The target is the DUF1844 domain-containing protein from Myxococcales bacterium, possibly one domain of it, numbered sequentially from the first residue shown: MTAPEPSLSDLAEFIAALALAAMGRSPIPGEELPVDRDRAQWLIGLIGKLEASLGPQVDATERQQIVQVLSQLRGLYAKL
The starting binder, a nanobody numbered the same way rather than by an antibody scheme: EVQLVESGGGLVQAGGSLRLSCVASGIIFSRLVAAWYRQPPGNERDWVATIFLFLTYYADSVKGRFTVSRDNAKNTLYLQMNSLEPEDTATYYCWDQLAQIWGQGTLVTVSS

Predicted starting complex, target first:
Amino acid sequence: MTAPEPSLSDLAEFIAALALAAMGRSPIPGEELPVDRDRAQWLIGLIGKLEASLGPQVDATERQQIVQVLSQLRGLYAKL
Amino acid sequence: EVQLVESGGGLVQAGGSLRLSCVASGIIFSRLVAAWYRQPPGNERDWVATIFLFLTYYADSVKGRFTVSRDNAKNTLYLQMNSLEPEDTATYYCWDQLAQIWGQGTLVTVSS
Repeated sequence: MTAPEPSLSDLAEFIAALALAAMGRSPIPGEELPVDRDRAQWLIGLIGKLEASLGPQVDATERQQIVQVLSQLRGLYAKL
Repeated sequence: EVQLVESGGGLVQAGGSLRLSCVASGIIFSRLVAAWYRQPPGNERDWVATIFLFLTYYADSVKGRFTVSRDNAKNTLYLQMNSLEPEDTATYYCWDQLAQIWGQGTLVTVSS
């Protein structure tokens, strides 16, 4: 396993994994984690704040990646 | 257009090894919350392995023989398959849990 220099999109994905777990999604199919909707919403909100704080110096591709993660999580959250 | 593309499948003798790769085209593939599944001929799609953050999880049938890993620099998910058995014959698919999309699959055939 390589530990490359982390990016802002990597940070968004780490928070996304925590949000998935808070939405009850286990890494093992057929197992369920307790759903904590407030925690999930808060974690998704953190990604939203990260996205909103991006300045013009941030690469357009990396910005798009963070927007993608946020959109995907919001879609999953809406289906809870 | 986002696509997941698996490669590395083929014909191998029992006891052999293969390494599968999965790469995204378009936007970033989520390698921190991703999985491998397989569909044996005429059967349902079965879970094989998951990466979740820095942890890995495996179906009992592949534990000790298969290893899932990632290369963030290449935006690529890997499945190393060792000690292959005929029962491992299947089309192998990668799965992006955030995007909820499947790859097209790569066929692995293990002969006795």
Every structure and every verdict on binding below comes from computation; none has been checked by experiment, so whether any of these designs really binds is unknown.

With Y57L, a change in CDR2 of the starting design, is predicted binding to the target tightened or loosened?

Result: Loosened, by the look of it; the starting design stays the running best. The binder's Tyr57 rests against the target's Pro27 and Ile28. The leucine variant gets no reliable modelled pose, so its own contacts can't be read. A likely reason is the loss of an aromatic ring that suits a proline surface; leucine is greasy too, but flat it is not.

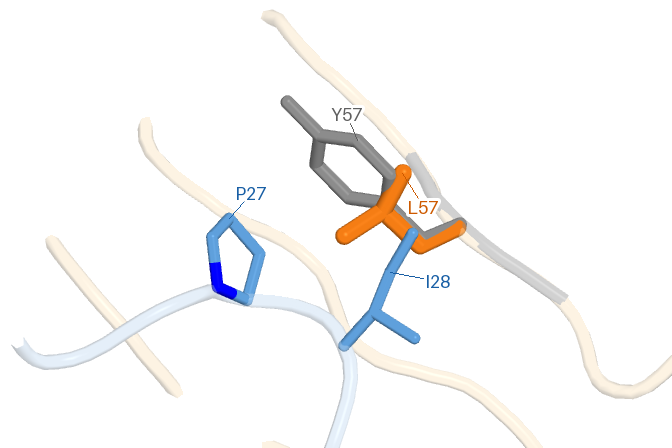
Close-up of Y57L, laid onto the earlier design's pose, with the old side chain gray, the new one orange and the target's Pro27 and Ile28 blue. The close-ups each come from a single predicted structure, whose polar contacts are dashed; only those that persist from model to model count as bonds in the text.

Is the variant with L98F and Q100N, both in CDR3, a stronger binder?

Result: No, it is predicted to bind about as well, and neither change is carried forward. The binder's Leu98 sits on the target's Ala16, Gln72 and Leu73; Phe98 touches Leu20 and Gln72 instead, and its backbone hydrogen-bonds to the target's Arg25. Residue 100 moves from the target's Leu76 to Arg25. The whole pose shifts, and in CDR1 the binder's Val33 loses Ala17 and Leu20. Gains and losses seem to cancel, perhaps because phenylalanine is still a nonpolar side chain.

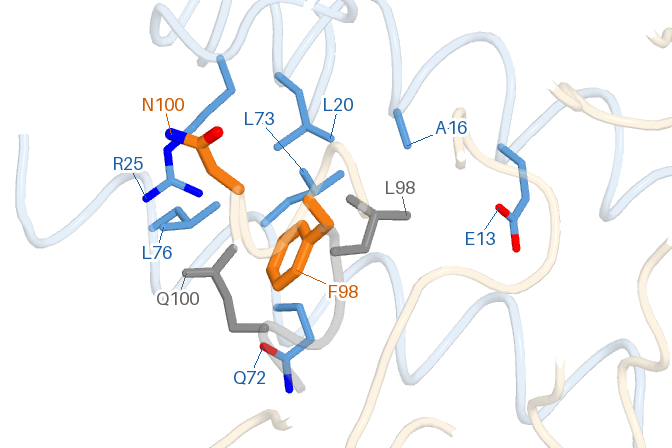
Close-up of L98F and Q100N, with the target's Glu13, Ala16, Leu20, Arg25, Gln72, Leu73 and Leu76.

Characterise the effect of F54L plus Y57R, two CDR2 changes, on predicted binding to the target.

Result: Unfavourable: predicted binding suffers, and the running best is unchanged. Before the changes, the binder's Phe54 lies against the target's Phe14, and Tyr57 against Pro27 and Ile28. No dependable pose comes out for the variant. Both changes remove an aromatic ring, and Arg57 also brings charge to a nonpolar patch, which probably hurts. The pair can't tell us which change costs more.

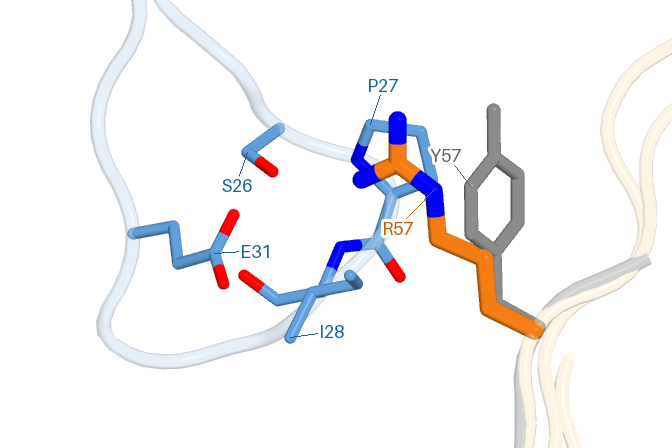
Close-up of Y57R, laid onto the earlier design's pose, with the target's Ser26, Pro27, Ile28 and Glu31.

Is the R31G variant, changed in CDR1, a poorer binder of the target than the running best?

Result: Yes, a poorer binder, according to the prediction, so Arg31 stays. In the running best this arginine forms a salt bridge with the target's Asp10. Glycine has no side chain and can't replace that charge pairing, which is the probable reason. The variant's own pose is too uncertain to show what else changes.

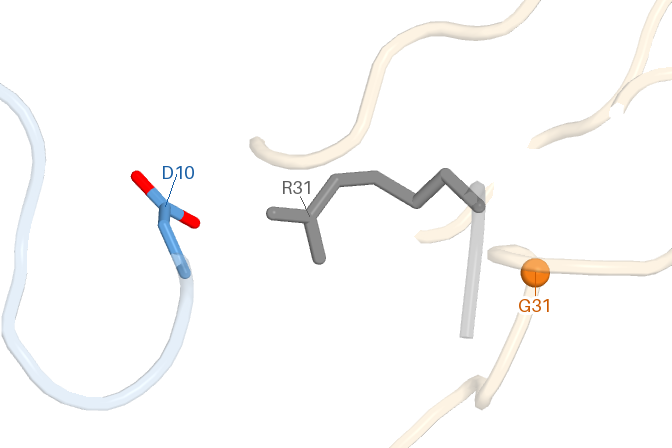
Close-up of R31G, with the target's Asp10.

Would S30N in CDR1 together with F52N in CDR2 be a step backward for this binder?

Result: Yes, predicted binding worsens, and both changes are dropped. The binder's Ser30 hydrogen-bonds to the target's Glu13, while Phe52 covers Ala17 and Pro27. The variant has no trustworthy pose, so its new contacts are unknown. Placing polar asparagine where Phe52 meets nonpolar residues is a plausible cost, though the two changes are not separated here.

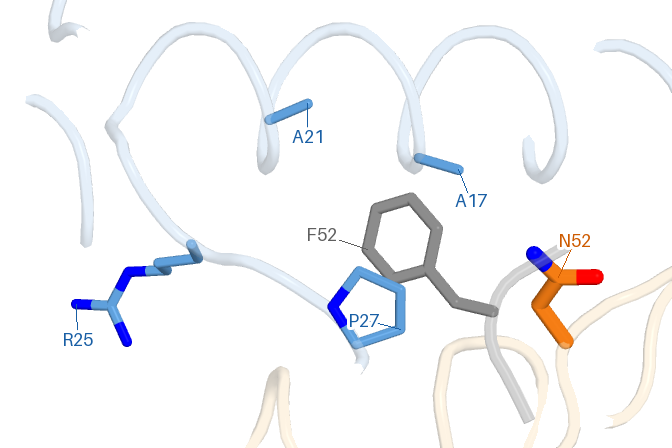
Close-up of F52N, with the target's Ala17, Ala21, Arg25 and Pro27.

With I28Y in CDR1 and Q97M in CDR3, is predicted binding to the target tightened or loosened?

Result: Tightened, by the look of it. Both changes are carried forward, and this variant becomes the running best. Tyr28 keeps the contact that Ile28 had with the target's Gln65. At position 97, glutamine only grazes the target's Arg25, whereas methionine settles on Leu20. A nonpolar side chain meeting a nonpolar one may well help, but the two changes arrive together, so neither can claim the gain.

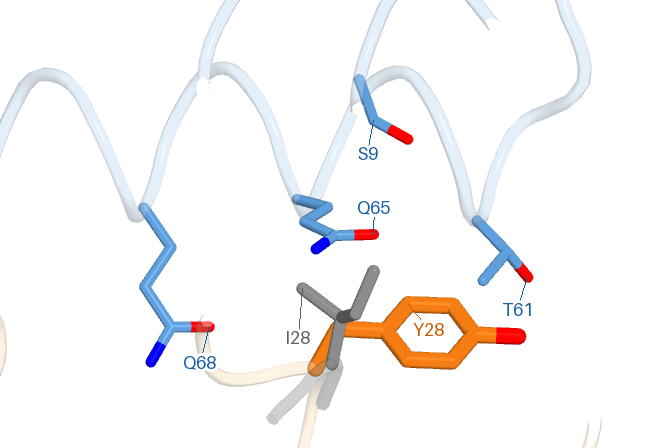
Close-up of I28Y, with the target's Ser9, Thr61, Gln65 and Gln68.

Is the variant with I27V and S30R in CDR1 and F52Y in CDR2 a stronger binder?

Result: No, it's a weaker binder by prediction, and the running best holds. On paper there are gains: Arg30 forms a salt bridge with the target's Asp10, and Tyr52 adds a hydrogen bond to the backbone of Ala17 while still covering Ala17 and Pro27. Val27 touches Gln68 where Ile27 touched Gln64. Yet the binder's Tyr28 comes away from Gln65, and Val33 from Ala17 and Leu20. Losing that nonpolar contact may outweigh the new polar ones.

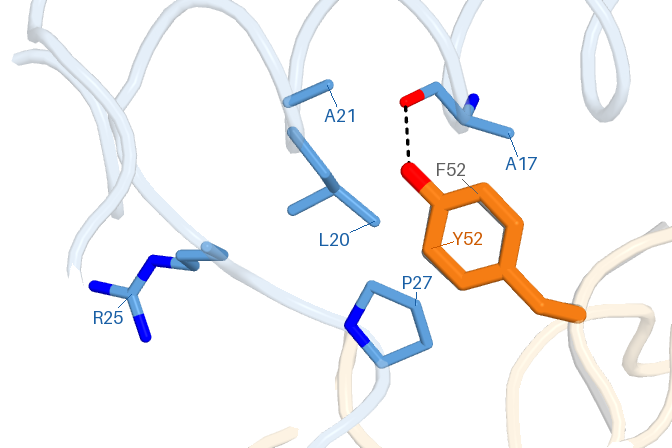
Close-up of F52Y, with the target's Ala17, Leu20, Ala21, Arg25 and Pro27.

Characterise the effect of Y28S, a single CDR1 change, on predicted binding to the target.

Result: Unfavourable: predicted binding suffers badly, and Tyr28 is kept. The tyrosine lies on the target's Gln65. Serine is much smaller and probably can't cover the same surface from this position. That is as far as the evidence goes, since the variant's pose is not reliable.

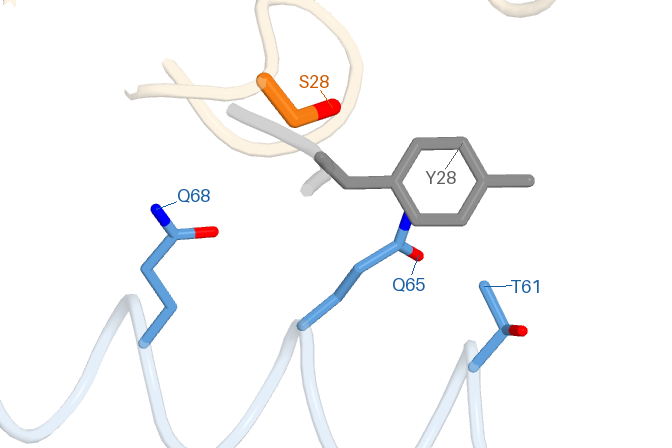
Close-up of Y28S in this variant, with the target's Thr61, Gln65 and Gln68.

Is the variant with Y28L in CDR1, Y57M in CDR2 and A99S in CDR3 a poorer binder of the target than the running best?

Result: Yes, a far poorer binder, as predicted, and none of the three changes is kept. Tyr28 and Tyr57 give up their contacts with the target's Gln65 and with Pro27 and Ile28, respectively; Ala99 has only a slight touch on Gln72 to lose. With no dependable pose, the new contacts are unknown. Two aromatic rings vanish at once, a likely part of the cost, but the blame can't be divided.

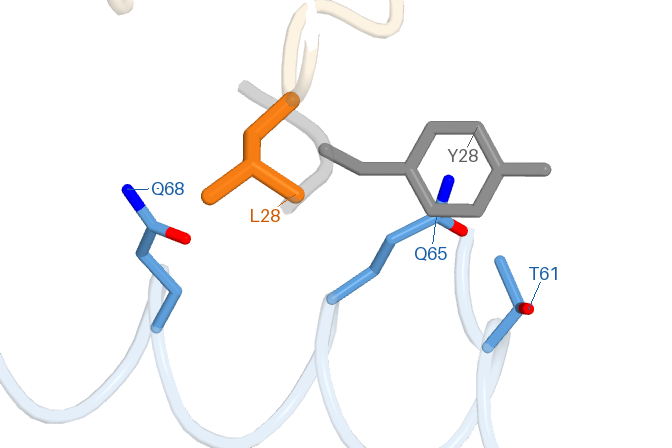
Close-up of Y28L, with the target's Thr61, Gln65 and Gln68.

Would Y28S and R31F in CDR1, combined with A99R in CDR3, be a step backward for this binder?

Result: No, a step forward in the prediction. All three changes are carried into a new running best. Ser28 now hydrogen-bonds to the target's Gln65 through its backbone. Arg31 had only slight contact with Glu13 by this stage, and Phe31 finds no steady contact either. Arg99 forms a salt bridge with Glu13 and lies along Gln72. The binder's Ile27 picks up Gln65 and Gln68, and Ser30 trades its hydrogen bond to Glu13 for one to Asp10. Opposite charges meeting at Arg99 may contribute, but the trio isn't taken apart. Y28S did badly alone, so its effect evidently depends on its companions.

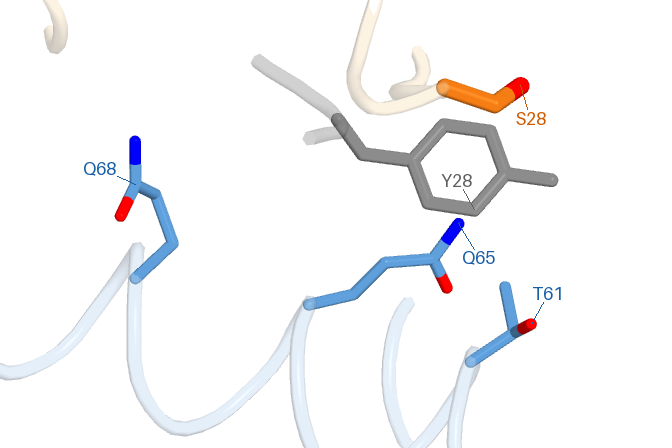
Close-up of Y28S in the variant that also carries R31F and A99R, with the target's Thr61, Gln65 and Gln68.

With F54S in CDR2, is predicted binding to the target tightened or loosened?

Result: Loosened, and by a wide margin, by the look of it; Phe54 stays. This phenylalanine lies against the target's Phe14, and Ser54 makes no steady contact at all. The binder's Leu32 lets go of Phe14 too, while Leu98 gains Ala16. A small polar side chain is a poor substitute for an aromatic one beside a phenylalanine, which probably explains the drop.

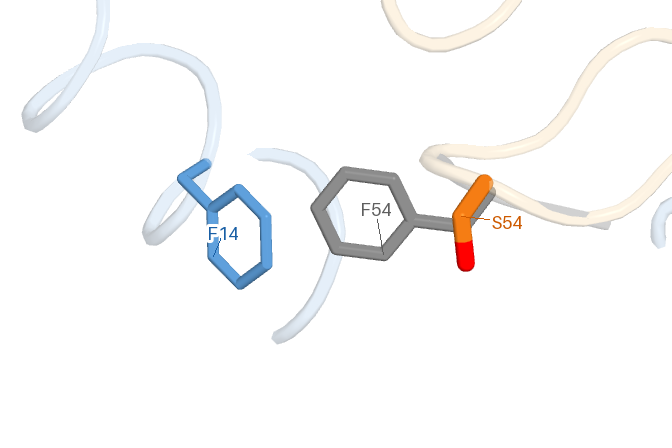
Close-up of F54S, with the target's Phe14.

Is the variant with F29A in CDR1 and Y57Q in CDR2 a stronger binder?

Result: No, it's a much weaker binder by prediction, and neither change is kept. Phe29 has only a light touch on the target's Glu13, while Tyr57 covers Pro27 and Ile28. Gln57 is polar and lacks the ring, a probable handicap there. The share owed to F29A stays open, as the pair has no reliable pose.

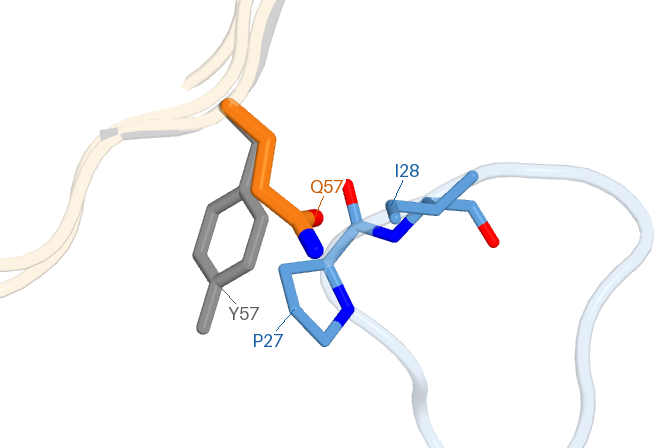
Close-up of Y57Q, laid onto the earlier design's pose, with the target's Pro27 and Ile28.

Characterise the effect of S30E in CDR1 with F54L and Y57V in CDR2 on predicted binding to the target.

Result: Unfavourable: predicted binding suffers heavily, and the running best stands. Ser30 gives up its hydrogen bond to the target's Asp10; Glu30 reaches Gln65 but lies close to Glu13, which has the same charge. Leu54 moves from Phe14 to Pro4, and Val57 finds no steady contact. Repulsion between the two glutamates is a plausible penalty. Still, the binder adopts a different pose, and the three changes can't be ranked.

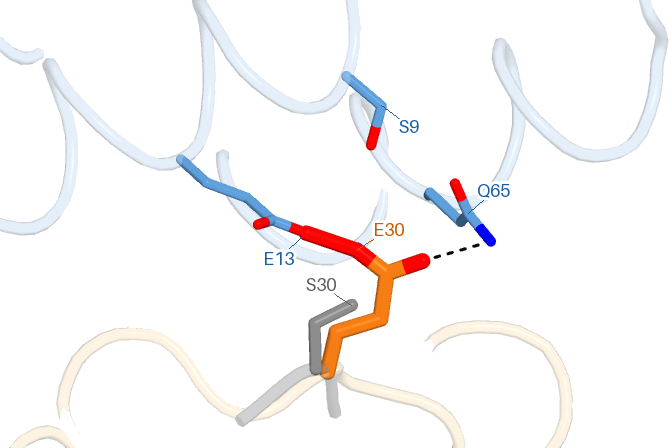
Close-up of S30E, with the old binder laid onto the new pose, and the target's Ser9, Glu13 and Gln65.

Is the S30K variant, a single change in CDR1, a poorer binder of the target than the running best?

Result: No, it is a far better binder in the prediction, and Lys30 is carried forward in a new running best. Ser30 had a hydrogen bond to the target's Asp10; Lys30 lies against that same residue. Next door, the binder's Ser28 gains contact with Ser9 and hydrogen bonds to Asp10, to both side chain and backbone, while Ile27 leaves Gln64, Gln65 and Gln68. A positive side chain beside a negative one is the likely attraction.

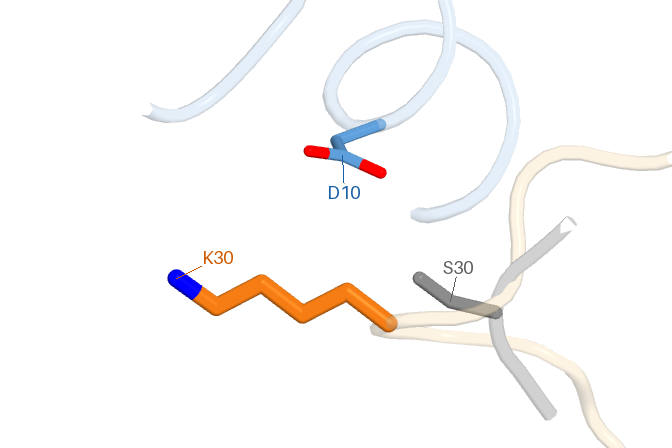
Close-up of S30K, with the old binder laid onto the new pose, and the target's Asp10.

Would F29K, K30R and V33S, all in CDR1, be a step backward for this binder?

Result: Yes, predicted binding worsens greatly, and all three are dropped. Arg30 does form a salt bridge with the target's Asp10. But Val33, which covered Ala17 and Leu20, becomes a serine that only brushes Leu20, and Ser28 loses Ser9 and Asp10. Lys29, like Phe29, has little contact. Ile27 and Leu32 gain some contacts without rescuing the prediction. Polar serine facing nonpolar residues is one likely cost, not a proven one.

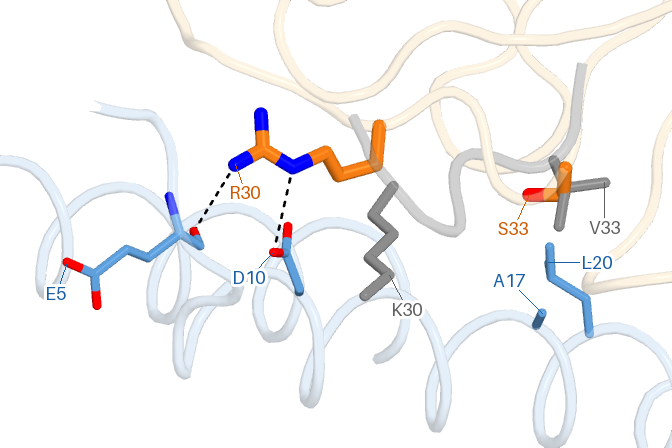
Close-up of K30R and V33S, with the target's Glu5, Asp10, Ala17 and Leu20.

With F54I in CDR2 and L98Y in CDR3, is predicted binding to the target tightened or loosened?

Result: Loosened, and strongly, by the look of it; the running best keeps both original residues. Phe54 leaves the target's Phe14, and Ile54 merely grazes Pro6 and Asp10. Leu98 had touched Leu20, Val69, Gln72 and Leu73; Tyr98 retains only Leu20, adding a backbone hydrogen bond to Arg25. The pose is a different one. Loss of the aromatic pairing at Phe14 probably matters, but the contribution of L98Y is not isolated.

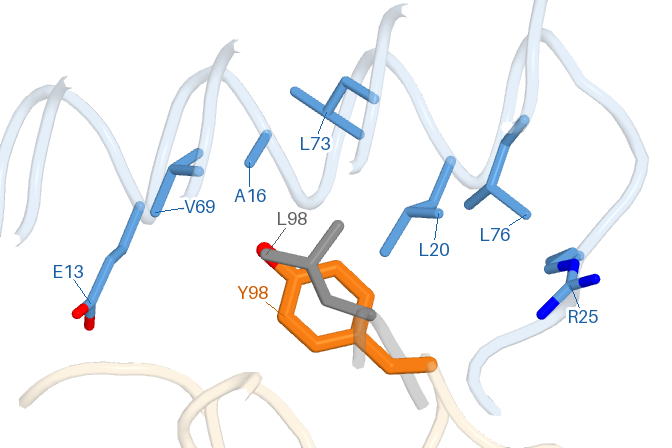
Close-up of L98Y, with the target's Glu13, Ala16, Leu20, Arg25, Val69, Leu73 and Leu76.

Is the variant with G26S and S28L in CDR1 and Q100G in CDR3 a stronger binder?

Result: No, it's a much weaker binder by prediction, and nothing is carried forward. Ser26 gains a hydrogen bond to the target's Gln65, and Lys30 a salt bridge with Asp10. Against that, Leu28 turns to Thr61 and Gln65, giving up Ser9 and the hydrogen bonds to Asp10, and Phe31 leaves Asp10, Glu13 and Phe14. Gly100 loses what little contact Gln100 had. Leucine can't hydrogen-bond through its side chain, a likely part of the loss.

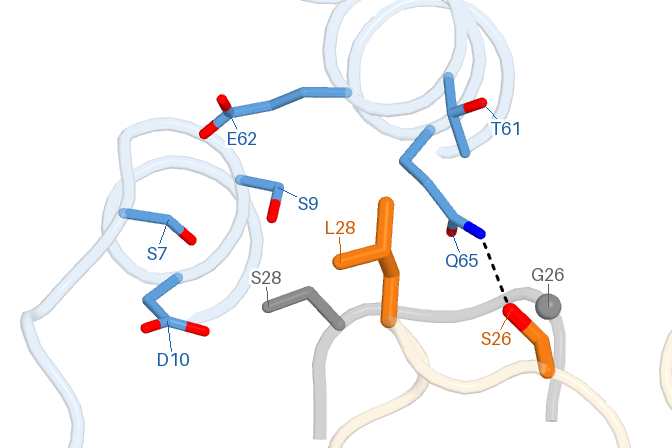
Close-up of S28L and G26S, with the target's Ser7, Ser9, Asp10, Thr61, Glu62 and Gln65.

Characterise the effect of F29N, a lone CDR1 change, on predicted binding to the target.

Result: Unfavourable: predicted binding suffers severely, and Phe29 remains. Neither residue has more than slight contact, Phe29 with the target's Asp10 and Asn29 with Glu13. The neighbours change more: Ser28 swaps Ser9 and Asp10 for a backbone hydrogen bond to Gln65, while Lys30 gains a salt bridge with Asp10. Perhaps the large nonpolar ring helps CDR1 hold its shape, but the contacts alone don't explain so large a drop.

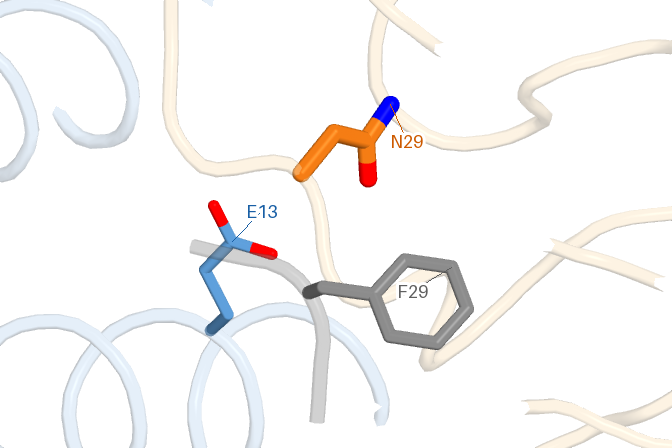
Close-up of F29N, with the target's Glu13.

The overall best is therefore the S30K variant, which differs from the starting design by I28S, S30K, R31F, Q97M and A99R and is predicted to bind far more strongly: EVQLVESGGGLVQAGGSLRLSCVASGISFKFLVAAWYRQPPGNERDWVATIFLFLTYYADSVKGRFTVSRDNAKNTLYLQMNSLEPEDTATYYCWDMLRQIWGQGTLVTVSS

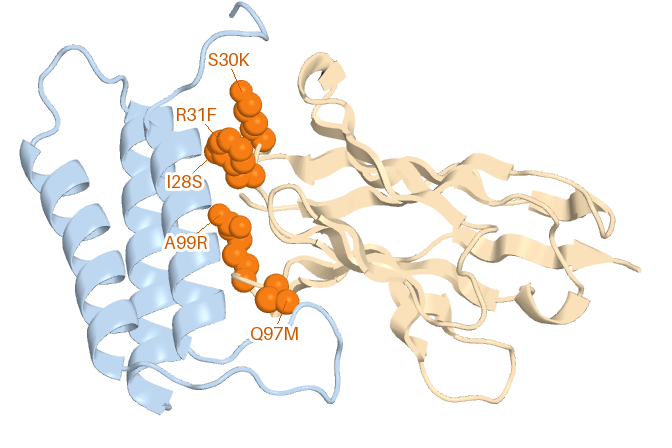
The whole final complex, with the target pale blue, the binder pale orange and the side chains that differ from the start shown as orange spheres.

What, then, does this target want from a binder? The predictions favor aromatic side chains in CDR2. Phe54 meets the target's Phe14, and serine there fails even as a lone change. Tyr57 meets Pro27 and Ile28; leucine fails alone, and arginine, methionine, glutamine and valine all sit in losing combinations. Phe52, over Ala17 and Pro27, is best left alone too, though its replacements were never tried singly.

In CDR1, the predictions favor lysine at position 30, near the target's Asp10. Arginine also reaches Asp10 but appears only in losing combinations, so a salt bridge by itself guarantees little; glutamate, close to Glu13, looks unwise. Keep Phe29 despite its faint contact, and keep nonpolar Val33 over Ala17 and Leu20, with less certainty. Position 28 depends on context: serine fails beside Arg31 and Ala99, yet belongs to the best design beside Phe31 and Arg99. Glycine at 31 is a poor choice when arginine is bridging to Asp10.

In CDR3, nonpolar residues at 97 and 98 suit the patch around the target's Leu20. Phenylalanine at 98, paired with Asn100, is roughly neutral, while tyrosine is seen only in a losing pair. Arg99 suits Glu13 by charge, though its benefit, like that of Met97, was never isolated. Above all, avoid trading the nonpolar and aromatic contacts for a new polar one: several variants did so, and the predictions did not reward them.